The binder covers a mixed surface on a nuclear transport factor 2 family protein from Alkalihalobacillus: a hydrophobic patch, an adjoining strand, and polar loops flanked by charged side chains. It is a nanobody of 116 residues. All structures and outcomes here come from computational prediction, and none has been tested in the lab.

Target: MKTEKKIEVLITELENKLLLPQIRKSKKALDKLIADEFEEFGSSGVRLSKADILKGLVEEQPSELIMTHSNVVKLSDDVILITYTLTRKESESRSLRSSIWKQSRGAWQLFFHQGTKAKGISET

Starting binder: EVQLVESGGGLVQAGGSLRLFCAASGFTIGDFFMAWLRQAPGKRREWVALIAPGGSTSYADSVKDRFTISRDNAKNTVSLQMNSLKPEDTAIYFCARIGFQDNLLWGQGTQVTVSS

Computed backbone of the complex, before any changes:
């Protein structure tokens, strides 16, 4: 009970950390948080690797990224699923997100991410 | 400075052709998924065409077989050849770099107006 709630808070905080502008601009922080075998299926239909994310400067248009309706599911002691709604406040776009976090050698890293366009909402 | 600049928009008669260009600075365009999106007056922005780092392409159904996305790595540009234009293709066209969690870098856009 307390251990599962503690992991729920941790994984939610890690996922939220990926939404912070200062983290998203830091190649060092992203390298630590993202597993080498990471894969993303984007809501735009792209497939990205960790190398794809780390190439060049991580520079973005300013945007407030808001997580809502999060749910954390323990799949195993070392594998956690989190699902949530992501809103990009400036563009008013909304998407459904899923992430798999995997623990290896005492560190949790993002193993998989998928975005799905929410019905009736513009992309971006 | 990382930047995308679109150009080549204008007024064209229905059935005509137009070529858009997107110049990138501050990064190597061939390392990224690049896209064209468009936004018509009073409508939401929509995906038009996509080119992968490896060169594979995909298109929205509404422009398939009429539009061609291509990349010139030597000039660090992406282009969109638009043939058989229709009034419904009228929109502001944006070039975009697709990143982590679908975050986009995009330019100011270029207007395409197709008269009937």
């Amino acid at each position: 009970m307390k251990t599962e709630k503690k992991i729920e808070v941790l994984i939610t905080e890690l996922e939220n950390k990926l939404l912070l502008p200062q983290i998203r601009k830091s190649k060092k922080a992203l390298d630590k948080l993202i597993a080498d075998e990471f894969e993303e299926f984007g809501s735009s239909g792209v497939r990205l690797s960790k190398a794809d994310i780390l190439k060049g400067l991580v520079e973005e248009q300013p945007s407030e990224l808001i997580m809502t309706h999060s749910n954390v599911v323990k799949l195993s002691d070392d594998v956690i699923l989190i699902t949530y709604t992501l809103t990009r406040k400036e563009s008013e776009s909304r998407s459904l997100r899923s992430s798999i976090w995997k623990q290896s050698r005492g560190a949790w890293q993002l193993f998989f991410h998928q975005g799905t366009k929410a019905k009736g909402i513009s992309e971006t | 400075e990382v930047q995308l600049v679109e150009s080549g928009g204008g007024l064209v008669q229905a059935g005509g052709s137009l070529r858009l260009f997107c110049a990138a600075s501050g990064f190597t365009i061939g390392d990224f998924f690049m896209a064209w999106l468009r936004q018509a007056p009073g409508k939401r922005r929509e995906w038009v065409a996509l080119i992968a780092p490896g060169g594979s392409t995909s298109y929205a159904d509404s422009v398939k077989d009429r539009f061609t996305i291509s990349r010139d790595n030597a000039k660090n540009t992406v282009s969109l050849q638009m043939n058989s234009l229709k009034p419904e293709d009228t929109a502001i066209y944006f070039c975009a770099r697709i990143g982590f969690q679908d975050n986009l870098l995009w330019g100011q856009g270029t207007q395409v107006t197709v008269s009937s």

Numbering runs sequentially along each chain, not by an antibody scheme. Every change is made to the parent, meaning the best design so far.

## Variant 1: positions 32, 97 and 102

Problem: Binder F32, in CDR1, rests on target K55 and G56. In CDR3, binder R97 hydrogen-bonds to the target's E59 backbone, while binder D102 bonds to target S43 and S44 and forms a salt bridge with the target's own R97. What does F32→T/R97→K/D102→F do?

Solution: Predicted binding is far weaker, and no reliable pose emerges. Phenylalanine cannot supply the aspartate's polar bonds, though any of these changes could contribute.

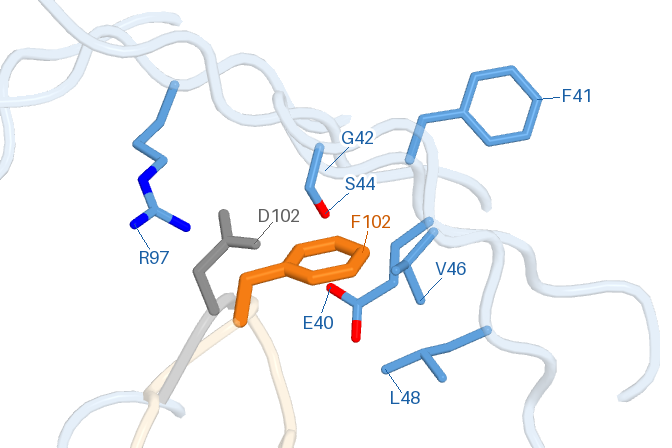
D102→F near target E40, S44 and R97, with the old side chain gray, the new one orange and target residues blue. In every panel, a dashed line is a polar contact in that particular model; the discussion ignores those that don't recur across predictions.

## Variant 2: positions 97, 99 and 100

Problem: In CDR3, R97 holds the target's E59 backbone, G99 grazes target E40 and L48, and F100 nestles among target L18, I34, F38, I53 and L110. How does R97→T/G99→F/F100→H fare?

Solution: Predicted affinity is lower. The binder shifts to a different pose, where none of the new residues keeps a steady contact. Histidine may be too polar for that hydrophobic patch, but its effect is not isolated.

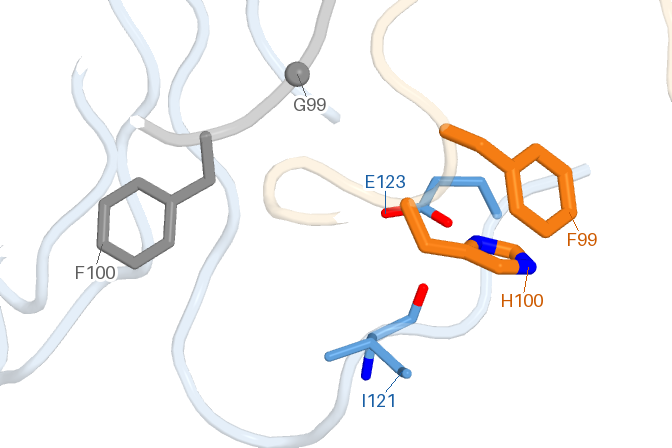
F100→H and G99→F with target I121 and E123, the old binder laid onto the new pose.

## Variant 3: position 100

Problem: Binder F100 lies against the hydrophobic patch, its backbone hydrogen-bonded to target R24. What follows from F100→D alone?

Solution: Predicted affinity is much lower, with no dependable pose. Aspartate gives up the ring's packing and would bring a charge among nonpolar side chains, probably at a steep cost in lost hydration.

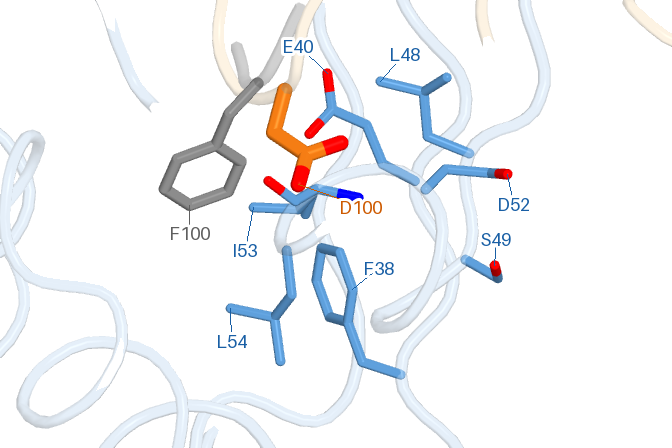
F100→D near target F38, L48 and I53, with the variant laid onto the earlier pose.

## Variant 4: position 103

Problem: Binder N103, in CDR3, hydrogen-bonds to target E60 and R88. What happens with N103→W?

Solution: Predicted binding is about the same, so the parent stays. Tryptophan lies against target R24, E60, S63 and L65, and this broad packing may offset the lost hydrogen bonds.

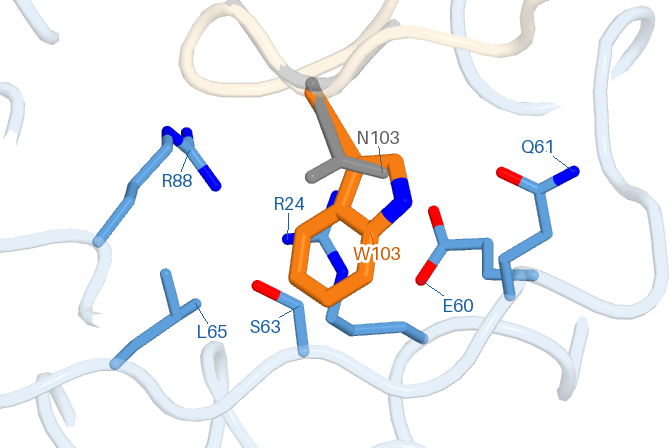
N103→W among target R24, E60, S63, L65 and R88.

## Variant 5: position 103

Problem: With binder N103 still bonded to target E60 and R88, what does N103→L do?

Solution: Predicted binding is weaker. Leucine touches target R24, E60 and L65, and binder framework residue R44 loses contact with target S122. Leucine may offer too little surface, compared with tryptophan, to repay the missing bonds.

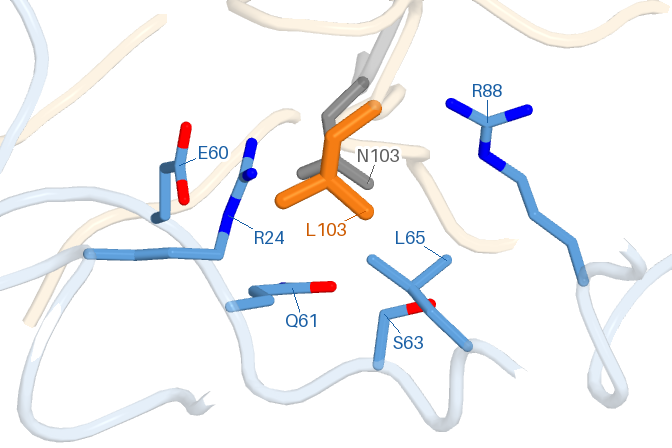
N103→L beside target R24, E60, L65 and R88.

## Variant 6: positions 32, 33 and 102

Problem: In CDR1, F32 meets target K55 and G56, and F33 covers the target strand at V46, R47 and L48. Binder D102 bonds to target S43, S44 and R97. What comes of F32→L/F33→D/D102→Y?

Solution: The result is far lower predicted affinity and no trustworthy pose. Aromatic packing and polar bonds are disturbed together, so their costs cannot be separated.

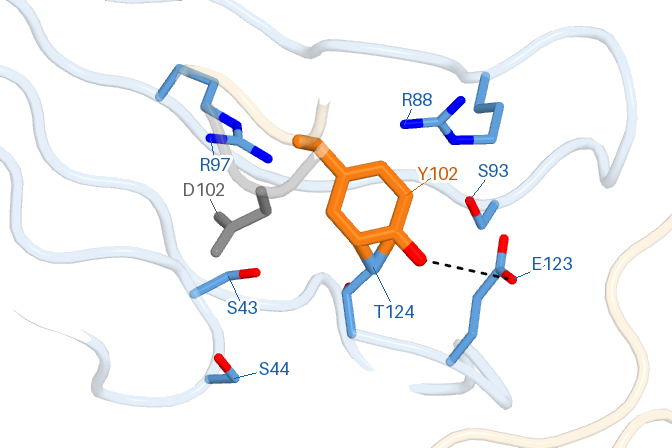
D102→Y near target S43, S44 and R97.

## Variant 7: positions 33, 102 and 104

Problem: Binder F33 covers the target strand, D102 engages the target's serine loop, and L104 in CDR3 brushes target Q61 and T124. How does F33→L/D102→A/L104→F compare?

Solution: Predicted binding is much weaker, and the complex has no convincing pose. Alanine's side chain cannot hydrogen-bond and leucine is smaller than phenylalanine, both plausible contributors.

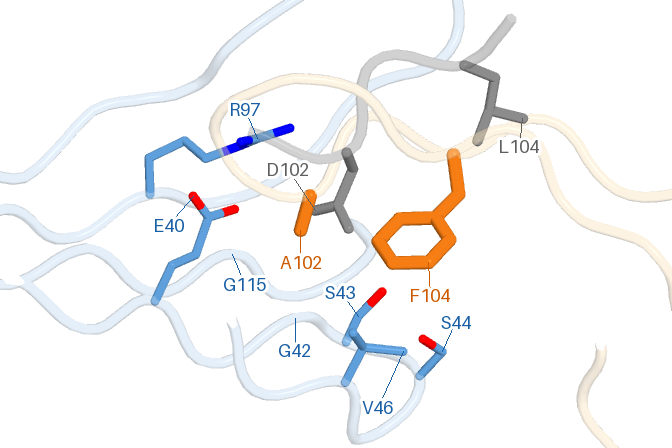
D102→A and L104→F with target E40, S43, S44 and R97.

## Variant 8: position 54

Problem: Binder G54, in CDR2, makes no lasting contact with the target. What does G54→D change?

Solution: Predicted affinity is essentially unchanged, and the parent is kept. Aspartate finds no steady partner either, which likely explains the indifference.

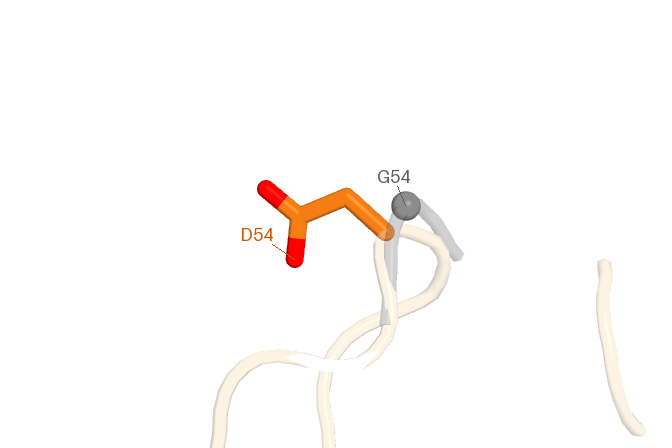
G54→D, with no target residue close enough to draw.

## Variant 9: positions 31, 98 and 104

Problem: Binder D31 in CDR1 touches target K55, I98 in CDR3 sits on target V46, and L104 skims target Q61 and T124. What is the effect of D31→N/I98→M/L104→D?

Solution: Predicted affinity is lower. N31 keeps K55, M98 keeps V46, and D104 just reaches target S44. Binder N31 and T28 gain hydrogen bonds to target E59, but binder F32 loses target K55 and F33 loses target R47. The new bonds may not make up for the lost packing.

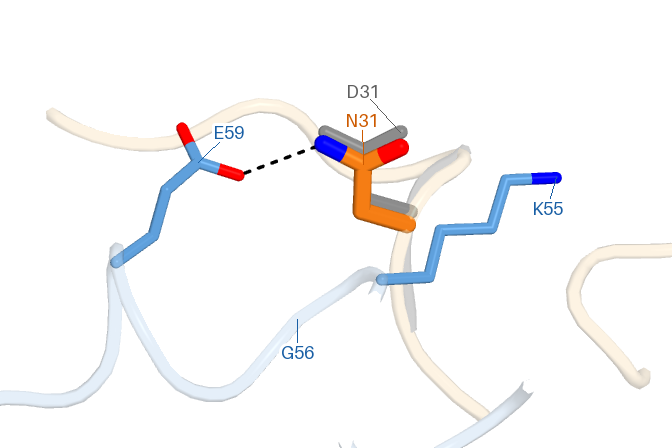
D31→N with target K55, G56 and E59, the old binder laid onto the new pose.

## Variant 10: position 102

Problem: Binder D102 bonds to the side chains and backbone of target S43 and S44 and pairs with target R97, while lying near the like-charged target E40. What does D102→N do?

Solution: Predicted binding is far weaker, with no settled pose. Asparagine has nearly the same shape but no charge, and trades an acceptor oxygen for a donor. The carboxylate's bonds appear to outweigh any repulsion from E40.

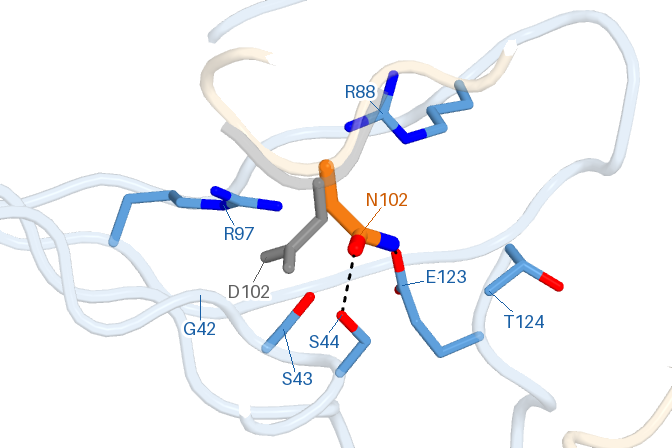
D102→N near target S43, S44 and R97.

## Variant 11: positions 32, 100 and 102

Problem: Binder F32 leans on target K55 and G56, F100 occupies the hydrophobic patch, and D102 holds the serine loop. How does F32→L/F100→S/D102→Y turn out?

Solution: Much lower predicted affinity comes with no credible pose. Positions 100 and 102 have each proved sensitive alone, so this says little about F32.

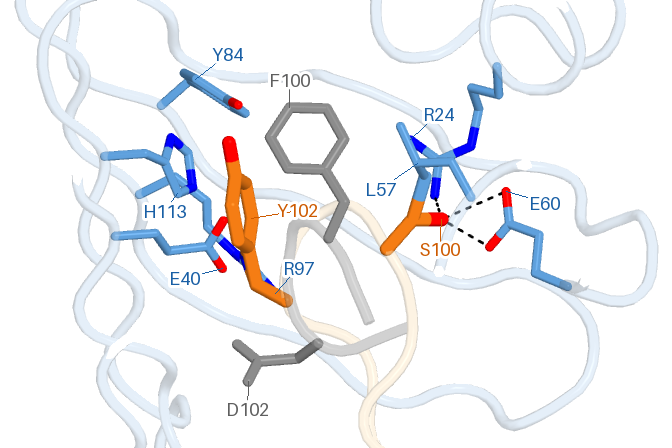
D102→Y and F100→S with target R24, E40, Y84 and R97.

## Variant 12: position 102

Problem: Binder D102 links target S43, S44 and R97. What happens when D102→G removes the side chain?

Solution: Predicted affinity is far lower. Glycine only grazes target E40, R88, R97 and T124. As with asparagine, losing the carboxylate is the likely cause.

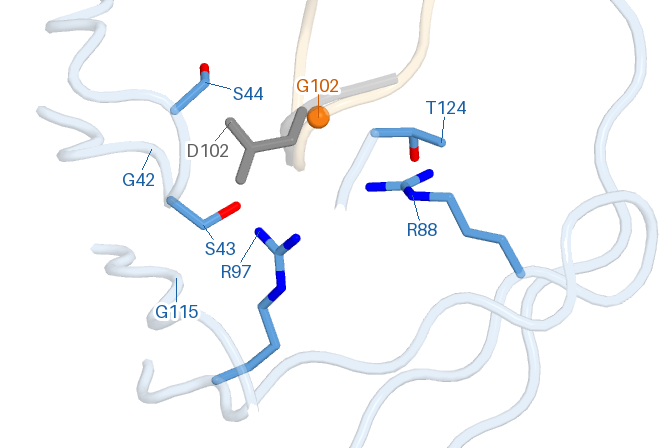
D102→G near target S43, S44, R88 and R97.

## Variant 13: positions 33, 100 and 102

Problem: Binder F33 lies on the target strand, F100 on the hydrophobic patch and D102 on the serine loop. What does F33→Y/F100→P/D102→N bring?

Solution: Predicted binding is much weaker, and the pose is uncertain. D102→N did as much alone, and proline may also distort CDR3. The tyrosine cannot be judged.

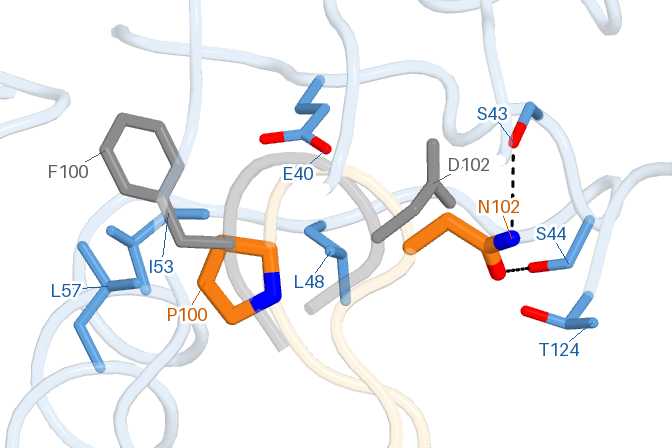
D102→N and F100→P with target S43, S44, L48 and I53.

## Variant 14: position 97

Problem: Binder R97 hydrogen-bonds to the backbone of target E59. How does R97→L fare?

Solution: Predicted affinity is lower. Leucine makes only a glancing contact with target G56, and probably lacks both the reach and the donor groups this backbone calls for.

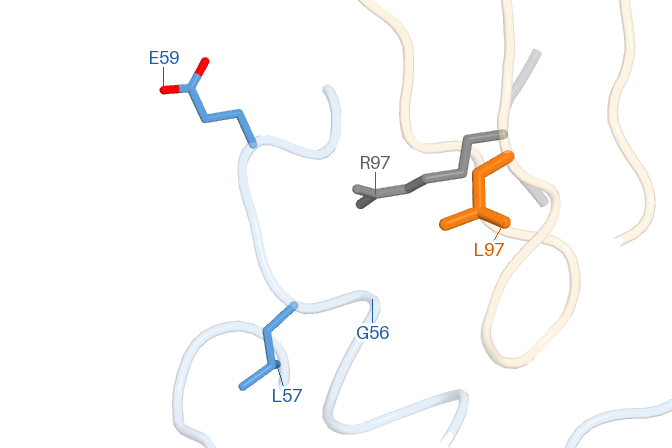
Binder R97→L beside target G56, L57 and E59.

## Variant 15: positions 98, 101 and 103

Problem: Binder I98 rests on target V46. Binder Q101 hydrogen-bonds to target R24, touches H113, and uses its backbone to bond with target E40, R88 and R97. Binder N103 bonds to target E60 and R88. What does I98→V/Q101→M/N103→S do?

Solution: Predicted binding is stronger, and this variant becomes the parent. V98 retains V46. M101 lies against target L19 and H113 and keeps the backbone bonds to E40 and R88, while S103 bonds to R24 and E60. Methionine may add hydrophobic contact as serine takes over R24, but no change can be credited alone.

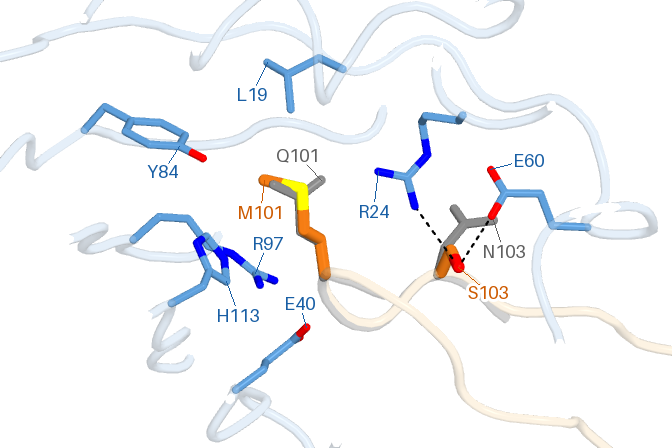
Q101→M and N103→S among target L19, R24, E60 and H113.

## Variant 16: position 31

Problem: In the new parent, binder D31 only brushes target K55. What is the effect of D31→E?

Solution: Predicted affinity holds about level, and the change is not kept. The longer acid still just skims K55, apparently adding nothing.

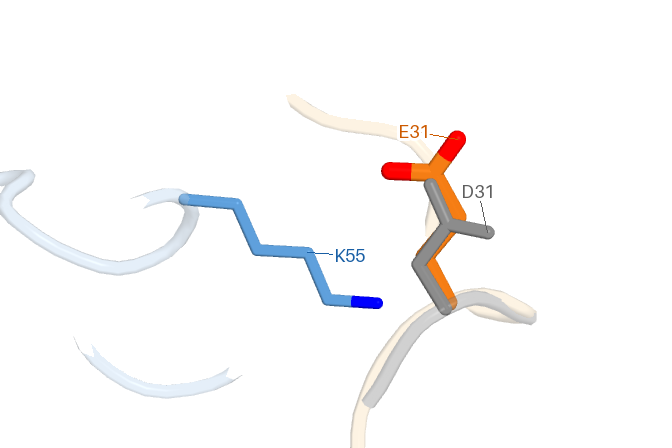
D31→E beside target K55.

## Variant 17: position 33

Problem: Binder F33 covers target V46, R47 and L48. What happens with F33→W?

Solution: Predicted affinity is higher, making this the new parent. Tryptophan keeps that packing and adds a hydrogen bond to the backbone of target R47. Its broad ring and NH donor seem well suited to a strand offering both nonpolar side chains and an accessible backbone.

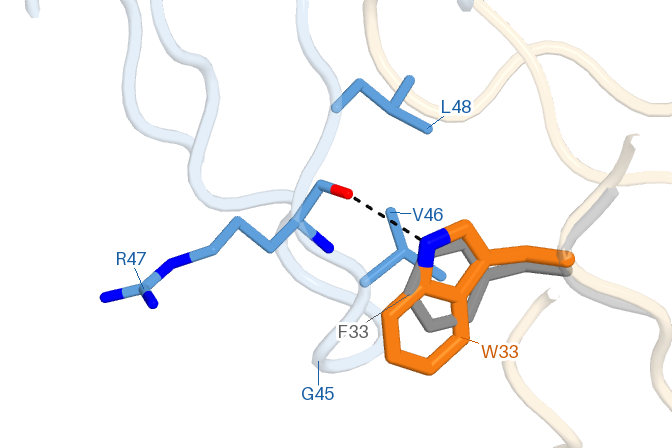
F33→W at target V46, R47 and L48.

## Variant 18: position 33

Problem: Binder W33 spans that strand and bonds to the target's R47 backbone. How does W33→V compare?

Solution: Predicted binding is far weaker. Valine touches target V46 and L48 but loses R47. Binder L50 also loses target G45, and binder D102 its bonds to target S44, suggesting that a large ring here helps seat neighbouring loops.

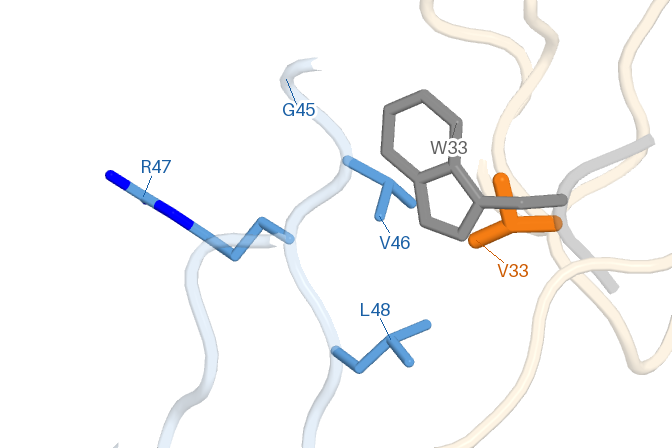
W33→V at target G45, V46, R47 and L48.

## Variant 19: position 31

Problem: With W33 in place, binder D31 lightly touches target D52 and K55. What does D31→E do in this setting?

Solution: Predicted binding stays much the same, so the parent stands. E31 forms a backbone hydrogen bond to target K55, which seems to matter little at this edge.

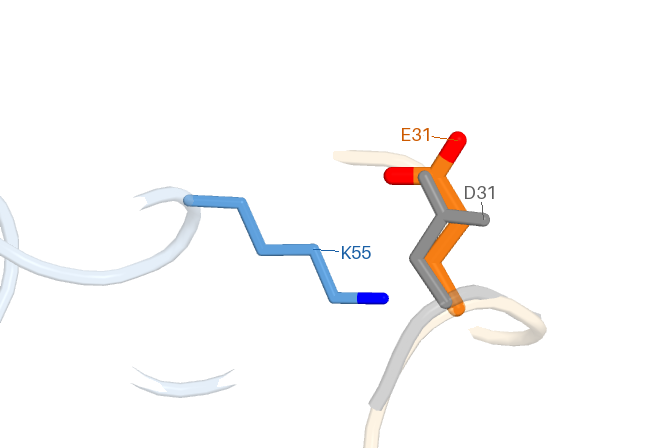
D31→E next to target K55.

## What this target wants

The best design is variant 17, carrying F33→W/I98→V/Q101→M/N103→S. Its predicted binding is stronger than the starting binder's, and its modelled interface is moderately confident.

Final binder: EVQLVESGGGLVQAGGSLRLFCAASGFTIGDFWMAWLRQAPGKRREWVALIAPGGSTSYADSVKDRFTISRDNAKNTVSLQMNSLKPEDTAIYFCARVGFMDSLLWGQGTQVTVSS

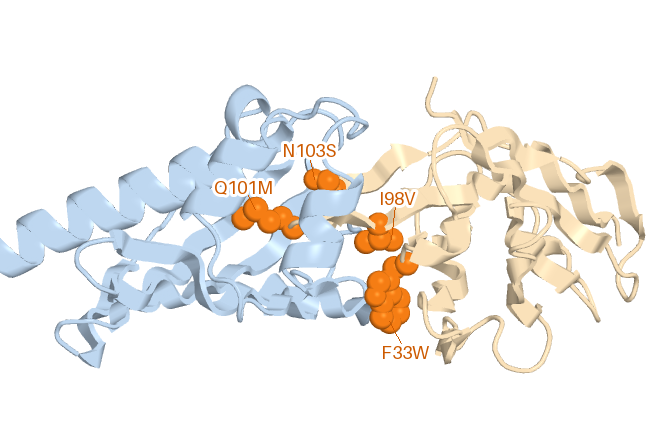
The whole final complex, with the target pale blue, the binder pale orange and side chains that differ from the start as orange spheres.

The predictions favor an interface carried by binder positions 100, 102 and 33. Position 100 wants phenylalanine against the hydrophobic patch around target F38 and I53. Position 102 wants aspartate for target S43, S44 and R97. Position 33 wants a large aromatic on the V46 to L48 strand, with tryptophan the best of those tried.

Around these, the predictions favor keeping binder R97, which bonds to the target's G56 backbone in the final model, and adopting V98, M101 and S103 as a set. Binder F32 stays on target K55 and G56 but is never tested alone. The acidic changes tried singly at binder positions 31 and 54 make little difference.

The predictions argue against a charge at binder position 100, a neutral replacement at 102, a small side chain at 33, and leucine at 97 or 103.